The starting design is a 70-residue helical minibinder directed at the chemotaxis protein CheW from Bacillaceae. The model cannot settle on how it sits against the target, so there are no reliable starting contacts to describe. All structures and binding outcomes here are computed predictions, not measurements.

Target sequence: MSEAVEQVTKHIVFKLDTEYYGIPVESVGSIERVQKITRVPNTKPYMKGVMNLRGIITPIIDLRKKFGLESIDFDDQTRILIVQLQDMTVGFIVDEANDVIDLGSSTIEPPPEAFNSTHVDYIKGVTKENNRLIVLLDLEKVLHEEEELASNQS

Starting binder sequence: SMIEYYYNLFLNRIKPKVEVTEEIEKSAANVLYLLFGGVDGKFSKEDMEAAEVIIEILIDFIVKLWAEQQ

This is the structural model for those sequences.
Amino acid sequence: MSEAVEQVTKHIVFKLDTEYYGIPVESVGSIERVQKITRVPNTKPYMKGVMNLRGIITPIIDLRKKFGLESIDFDDQTRILIVQLQDMTVGFIVDEANDVIDLGSSTIEPPPEAFNSTHVDYIKGVTKENNRLIVLLDLEKVLHEEEELASNQS
Amino acid sequence: SMIEYYYNLFLNRIKPKVEVTEEIEKSAANVLYLLFGGVDGKFSKEDMEAAEVIIEILIDFIVKLWAEQQ
């Protein structure tokens, strides 16, 4: 008897404004409450500053600003997703981060045409779970405008 | 590379102030890669001046944290 193989991956679900997003759980080292963020002047508008995360200085990105949304005041639902990227650890401020879901690869659909503008590269796909649309992101590509350049081996 | 240049600048300036640990090295890498990451490496004079200011702020922040742990 032959069974179809479905890849099932766990995703952290987080919220920005009215939209839900997902990233693989293995990318996330921890989910933190907001702590003191020390502002670093002369940085890009979406860089909130740096935070001491258990002795390791971690840069913190305002993900709303990165996506062109208006920043909001932090509240008790605000979370910082500590994400392991290729060569660094980065924190992303999100409005909420309350769910972990299991996703089968067959449930992931291509991004809608409305997403085909300037942001397509970092949207991996979309899925529906519990009557909500979840946009799957590649956070490394969200940051990578200067980091994903091909390097010649030398 | 510009990242390697600023990382070495950071190390040379912080070594006399604290014992450089793996945590300090990782902290510097996190911040410098985010701020100056990319293989292009083209920097204006304004970028270079900002880079040195950012390095001094990072050093000051780490020195304060190190002192609080003593």

Each mutant is built on the parent sequence, the best design up to that point, and compared with it. All mutations are in the binder.

## Mutant 1: F61->H

F61->H, in helix 3, is expected neither to help nor to hurt. The histidine makes no consistent contact with the target, and the uncertain placement of the original phenylalanine leaves nothing to compare it with. The starting design remains the parent sequence.

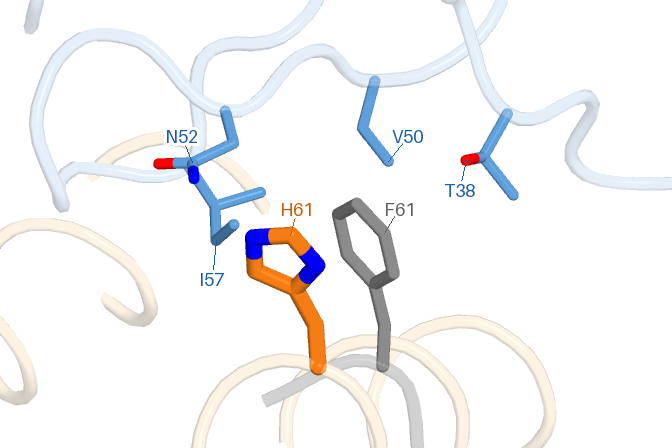
F61->H is shown with target T38, V50, N52 and I57, with the old side chain in gray, the new one in orange and target residues in blue. Throughout, dashed lines are the polar contacts of just the one model drawn; only those that persist from model to model count as bonds in the text.

## Mutant 2: S27->N and D47->H

The mutant combining S27->N and D47->H greatly outperforms the parent sequence in silico. The binder now has a defined placement, in which N27, in helix 2, rests against target I57 and hydrogen bonds to its backbone. H47, in helix 3, has no stable partner on the target. An amide anchoring the helix to a target strand is a plausible explanation, although neither mutation is tested alone. Both are carried forward.

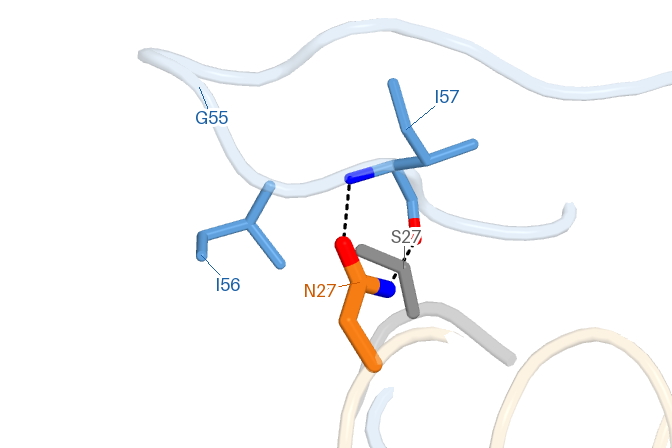
S27->N is shown with target G55, I56 and I57.

## Mutant 3: Y33->I

With Y33->I, in helix 2, the design is less likely to bind, by the model. Isoleucine touches target M88 as tyrosine does, but contacts disappear elsewhere: binder E23 with target I56, binder L34 with target L143, and binder L35 with target V40. These losses suggest a shift in how the whole helix sits. Y33 is retained.

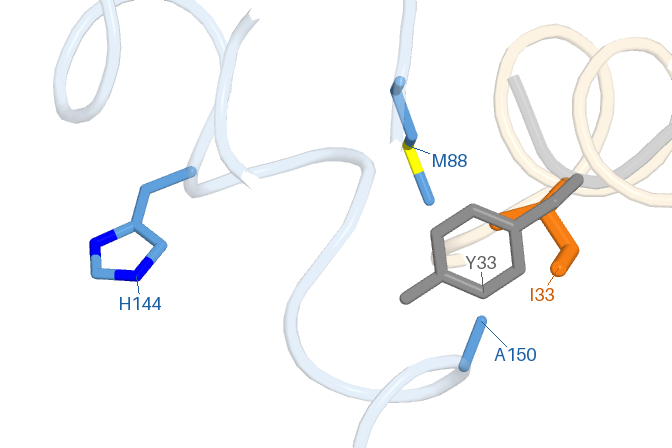
Y33->I is shown with target M88, H144 and A150.

## Mutant 4: N30->T and V39->Q

Together, N30->T and V39->Q are expected to hurt severely. In the parent sequence, N30 of helix 2 hydrogen bonds to the backbone of target T89, while the loop residue V39 has no persistent contact. The mutant can no longer be placed reliably. Threonine may be too short to supply that bond, but a contribution from Q39 cannot be excluded. Neither mutation is kept.

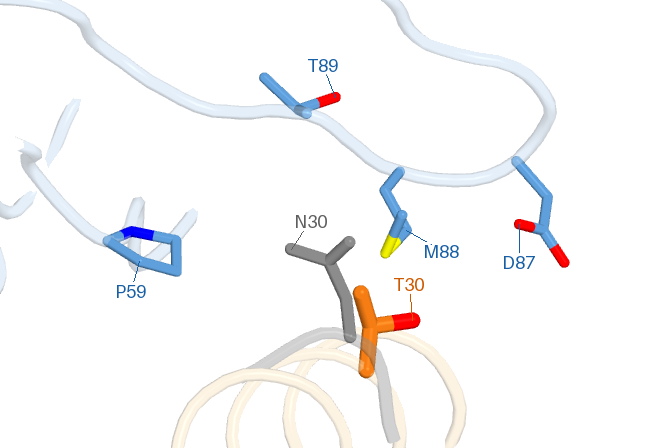
N30->T is shown with target P59, D87, M88 and T89.

## Mutant 5: E23->G

The E23->G mutant is inferior by the score. Glutamate lies against target I56, a contact that glycine does not maintain, and binder L35 also loses target V40, T43 and P59. Removing the side chain, together with glycine's low helix propensity, may loosen helix 2 along its length. E23 stays.

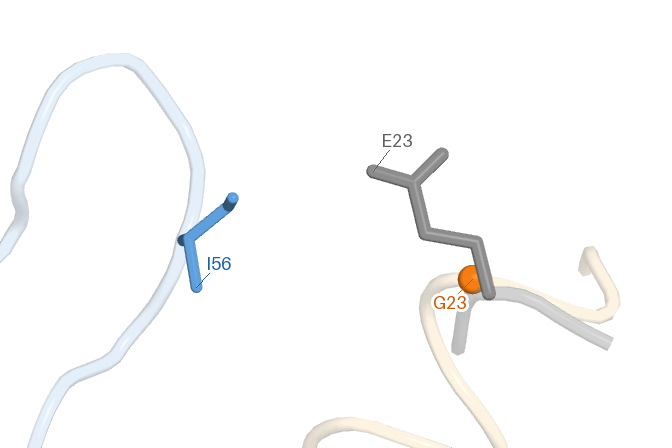
E23->G is shown with target I56.

## Mutant 6: Y33->A and L65->V

Pairing Y33->A with L65->V gives a mutant that underperforms in silico. Alanine fails to reach target M88, whereas V65, in helix 3, keeps the contact with target G55 and adds target N52. The hydrogen bond from binder N30 moves from the backbone of target T89 to that of D87, and binder L35 and E46 lose target P59 and N42, respectively. The interface appears to rearrange, but the cost cannot be assigned to either mutation. Both are discarded.

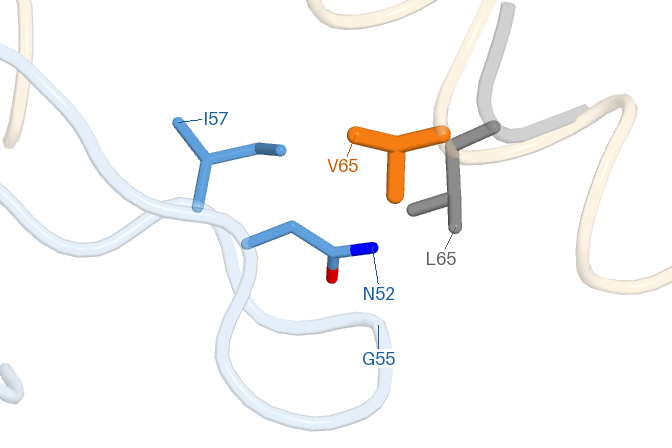
L65->V is shown with target N52, G55 and I57, with the old binder superimposed on the new pose.

## Mutant 7: G38->D

G38->D is expected to help. Glycine at this loop position has no lasting contact with the target, while aspartate forms a salt bridge with K44 in a target loop. Pairing a carboxylate with this positively charged lysine probably accounts for the gain. D38 joins the parent sequence.

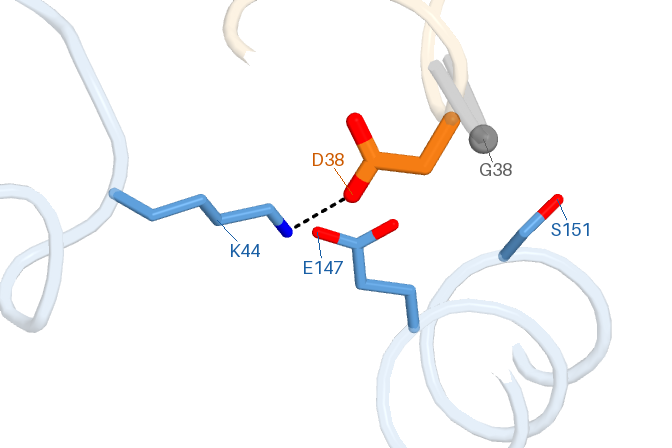
G38->D is shown with target K44, E147 and S151.

## Mutant 8: L35->F

L35->F makes the design far more likely to bind, by the model. Leucine at this helix 2 position contacts target V40, T43, M47 and P59. Phenylalanine keeps all of these and extends to the target strand residues G49 and V50, suggesting that its larger ring fills a mostly hydrophobic pocket more completely. Elsewhere, binder N30 gains packing against target T89 and binder V53 against target V40, while binder I54 loses target V50. F35 is carried forward.

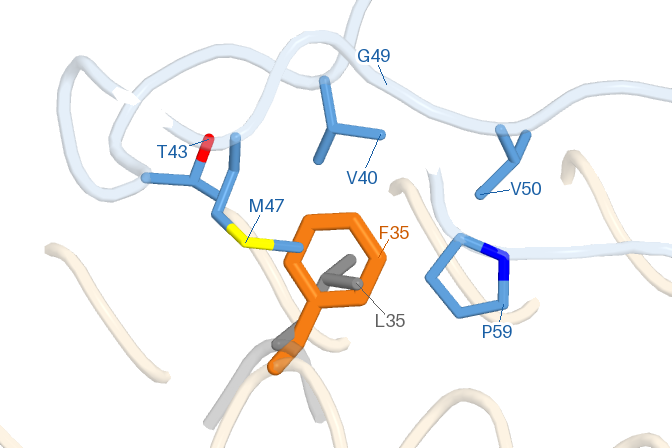
L35->F is shown with target V40, T43, M47, G49, V50 and P59.

## Mutant 9: F61->L

The F61->L mutant underperforms the parent sequence in silico. Phenylalanine spans target N52 and I57, but leucine reaches only the isoleucine. A flat ring may cover this stretch of the target's strands better than a branched aliphatic side chain. F61 is retained.

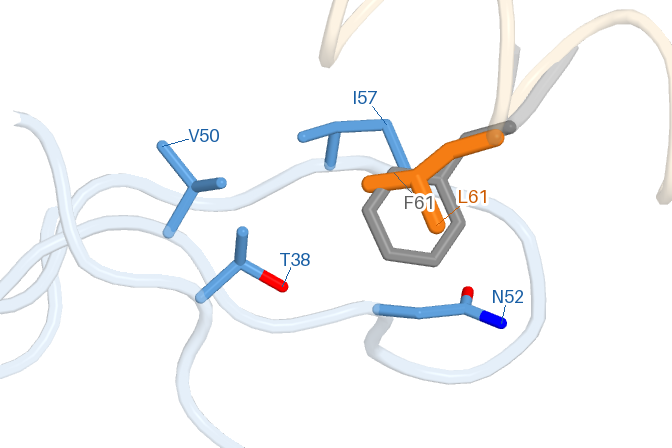
F61->L is shown with target T38, V50, N52 and I57.

## Mutant 10: E46->D

E46->D, in helix 3, leaves the design level with the parent sequence by the score. Both acidic side chains lie against target N42, so shortening the residue by a methylene group preserves the charge and the contact. The mutation is not adopted.

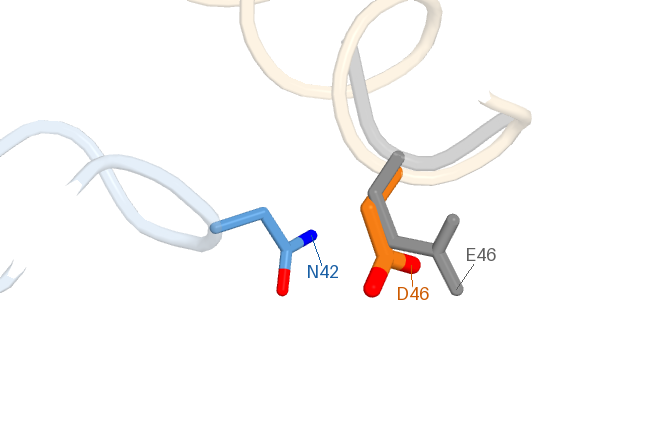
E46->D is shown with target N42.

## Mutant 11: V53->A

With V53->A, binding is about as likely as before, by the model. Valine in helix 3 touches target V40 and P41, and alanine keeps only P41. Binder N30 also loses its packing against target T89. These contacts appear dispensable in this setting, but with no gain the parent sequence keeps V53.

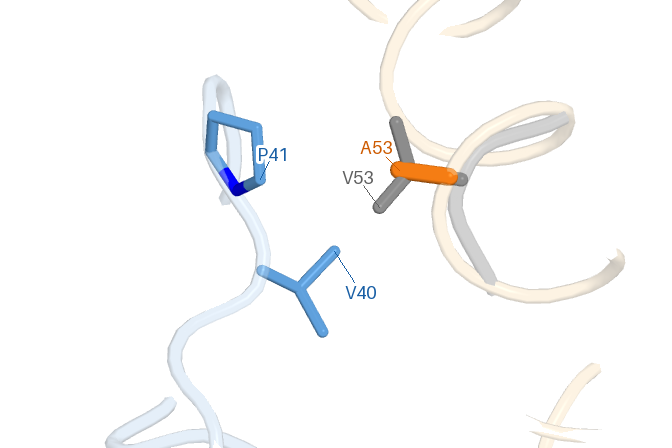
V53->A is shown with target V40 and P41.

## Mutant 12: N27->M and E46->T

The mutant carrying N27->M and E46->T is far inferior by the score. Methionine still lies against target I56 and I57 but lacks asparagine's backbone hydrogen bond, while threonine preserves the contact with target N42. Binder E49 loses its hydrogen bond to target N42, binder V53 leaves target V40, and binder F61 exchanges target N52 for T38. Loss of the N27 anchor is a reasonable explanation, though T46 could also disturb helix 3. Neither mutation is kept.

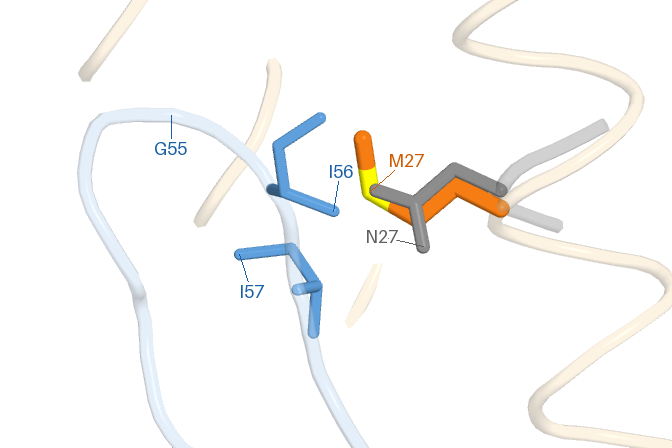
N27->M is shown with target G55, I56 and I57.

## Mutant 13: L34->V

L34->V yields a design that is superior by the score. Leucine in helix 2 contacts target P59, M88, V90 and L143, and valine keeps all but L143. The contacts alone do not explain the gain, although a smaller hydrophobic residue might let the helix seat more comfortably. V34 enters the parent sequence.

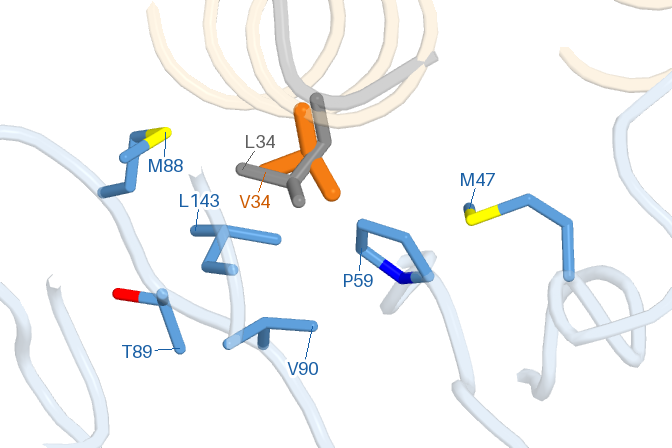
L34->V is shown with target M47, P59, M88, T89, V90 and L143.

## Mutant 14: E23->K and D38->I

E23->K and D38->I together make binding much less likely, by the model. Lysine maintains glutamate's contact with target I56 while reversing the charge. Isoleucine gives up the salt bridge to target K44 and touches target L143 instead. The earlier benefit of D38 suggests that losing the ion pair matters, but its share cannot be separated from that of K23. Both mutations are dropped.

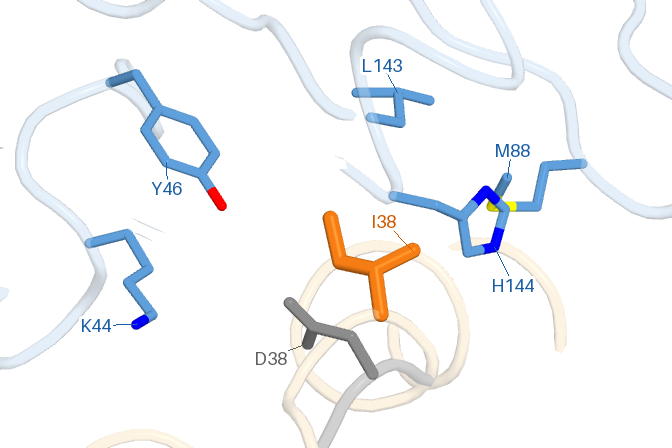
D38->I is shown with target K44, Y46, M88, L143 and H144.

## Mutant 15: F61->H

On the current parent sequence, F61->H makes no appreciable difference in silico. Histidine contacts target N52 and I57 just as phenylalanine does. Set beside the poorer result with leucine, this suggests that a planar ring matters more here than strong hydrophobicity. F61 stays.

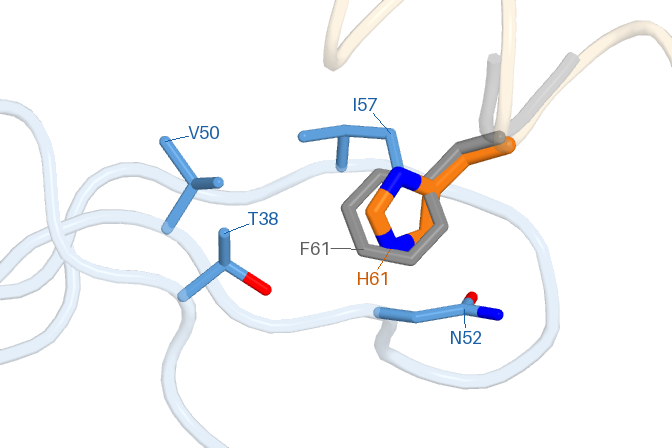
F61->H is shown with target T38, V50, N52 and I57.

## Mutant 16: E46->D

E46->D, now in the presence of binder V34, is again expected to have little effect. Glutamate only grazes target N42 in this parent sequence, and aspartate meets it more fully. The added packing apparently contributes little, and E46 is retained.

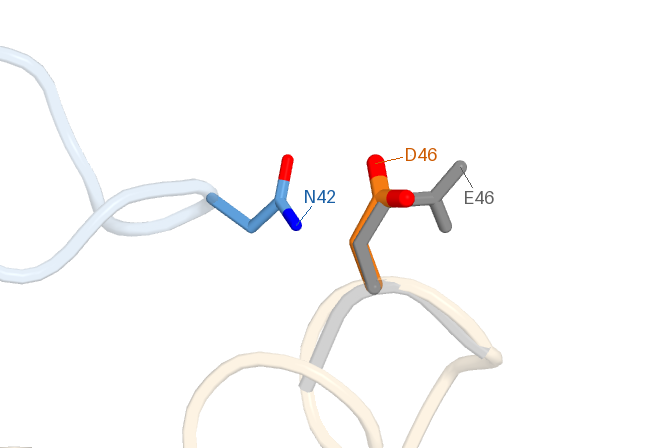
E46->D is shown with target N42.

## Mutant 17: Y33->V

The Y33->V mutant is comparable to the parent sequence by the score. Valine preserves tyrosine's contact with target M88, so the aromatic ring seems unnecessary here. Isoleucine also keeps that contact yet underperforms in mutant 3, a difference that may reflect the changed parent sequence more than the side chains themselves. Y33 stays.

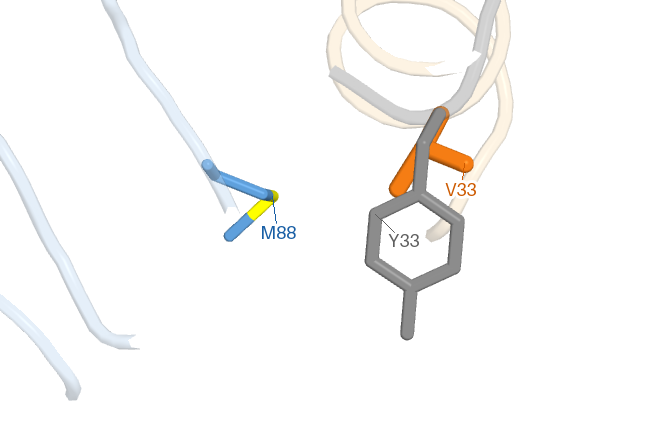
Y33->V is shown with target M88.

## The best design and its interface

The best design is mutant 13, which carries S27->N, L34->V, L35->F, G38->D and D47->H. It greatly outperforms the starting design in silico, and its interface is predicted with confidence.

Final binder sequence: SMIEYYYNLFLNRIKPKVEVTEEIEKNAANVLYVFFGDVDGKFSKEHMEAAEVIIEILIDFIVKLWAEQQ

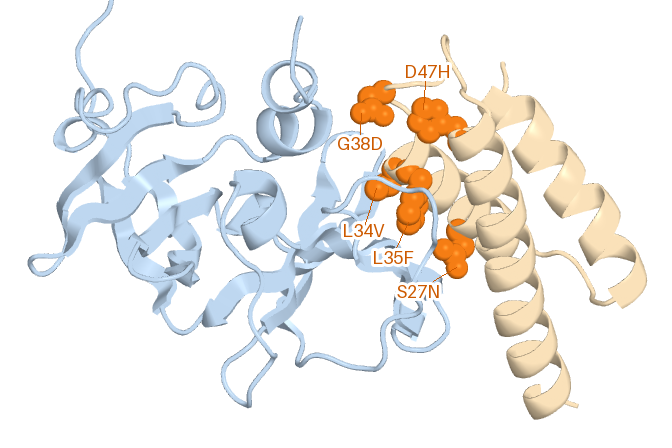
The final complex is shown with the target in pale blue, the binder in pale orange and the side chains that differ from the start as orange spheres.

The predictions favor a binder whose helix 2 presents well-fitted hydrophobic side chains around target P59. Binder position 35 does best with a large aromatic residue reaching among target V40, T43, M47, G49 and V50, while position 34 prefers valine to leucine against target M88 and V90. Binder V31 adds packing on target I57 and P59. The favored polar partners are asparagines at binder positions 27 and 30, bonded to the backbones of target I57 and T89, and an aspartate at position 38 paired with target K44. Support for the asparagines comes only from double mutants.

Helix 3 supplies the adjoining surface. Binder E49, A50, V53, I54 and I57 line the target loop from T38 to N42, and binder L58, F61 and L65 cover the region of target N52, G55 and I57. A ring, either phenylalanine or histidine, is preferred at binder position 61, while aspartate at 46, alanine at 53 and, in the final design, valine at 33 are tolerated.

The predictions argue against glycine at binder position 23 and leucine at 61, and against assuming that any hydrophobic residue will serve at 33. They most strongly disfavor combinations that replace either backbone-bonding asparagine, or that remove the acid facing target K44 while reversing the charge at binder position 23.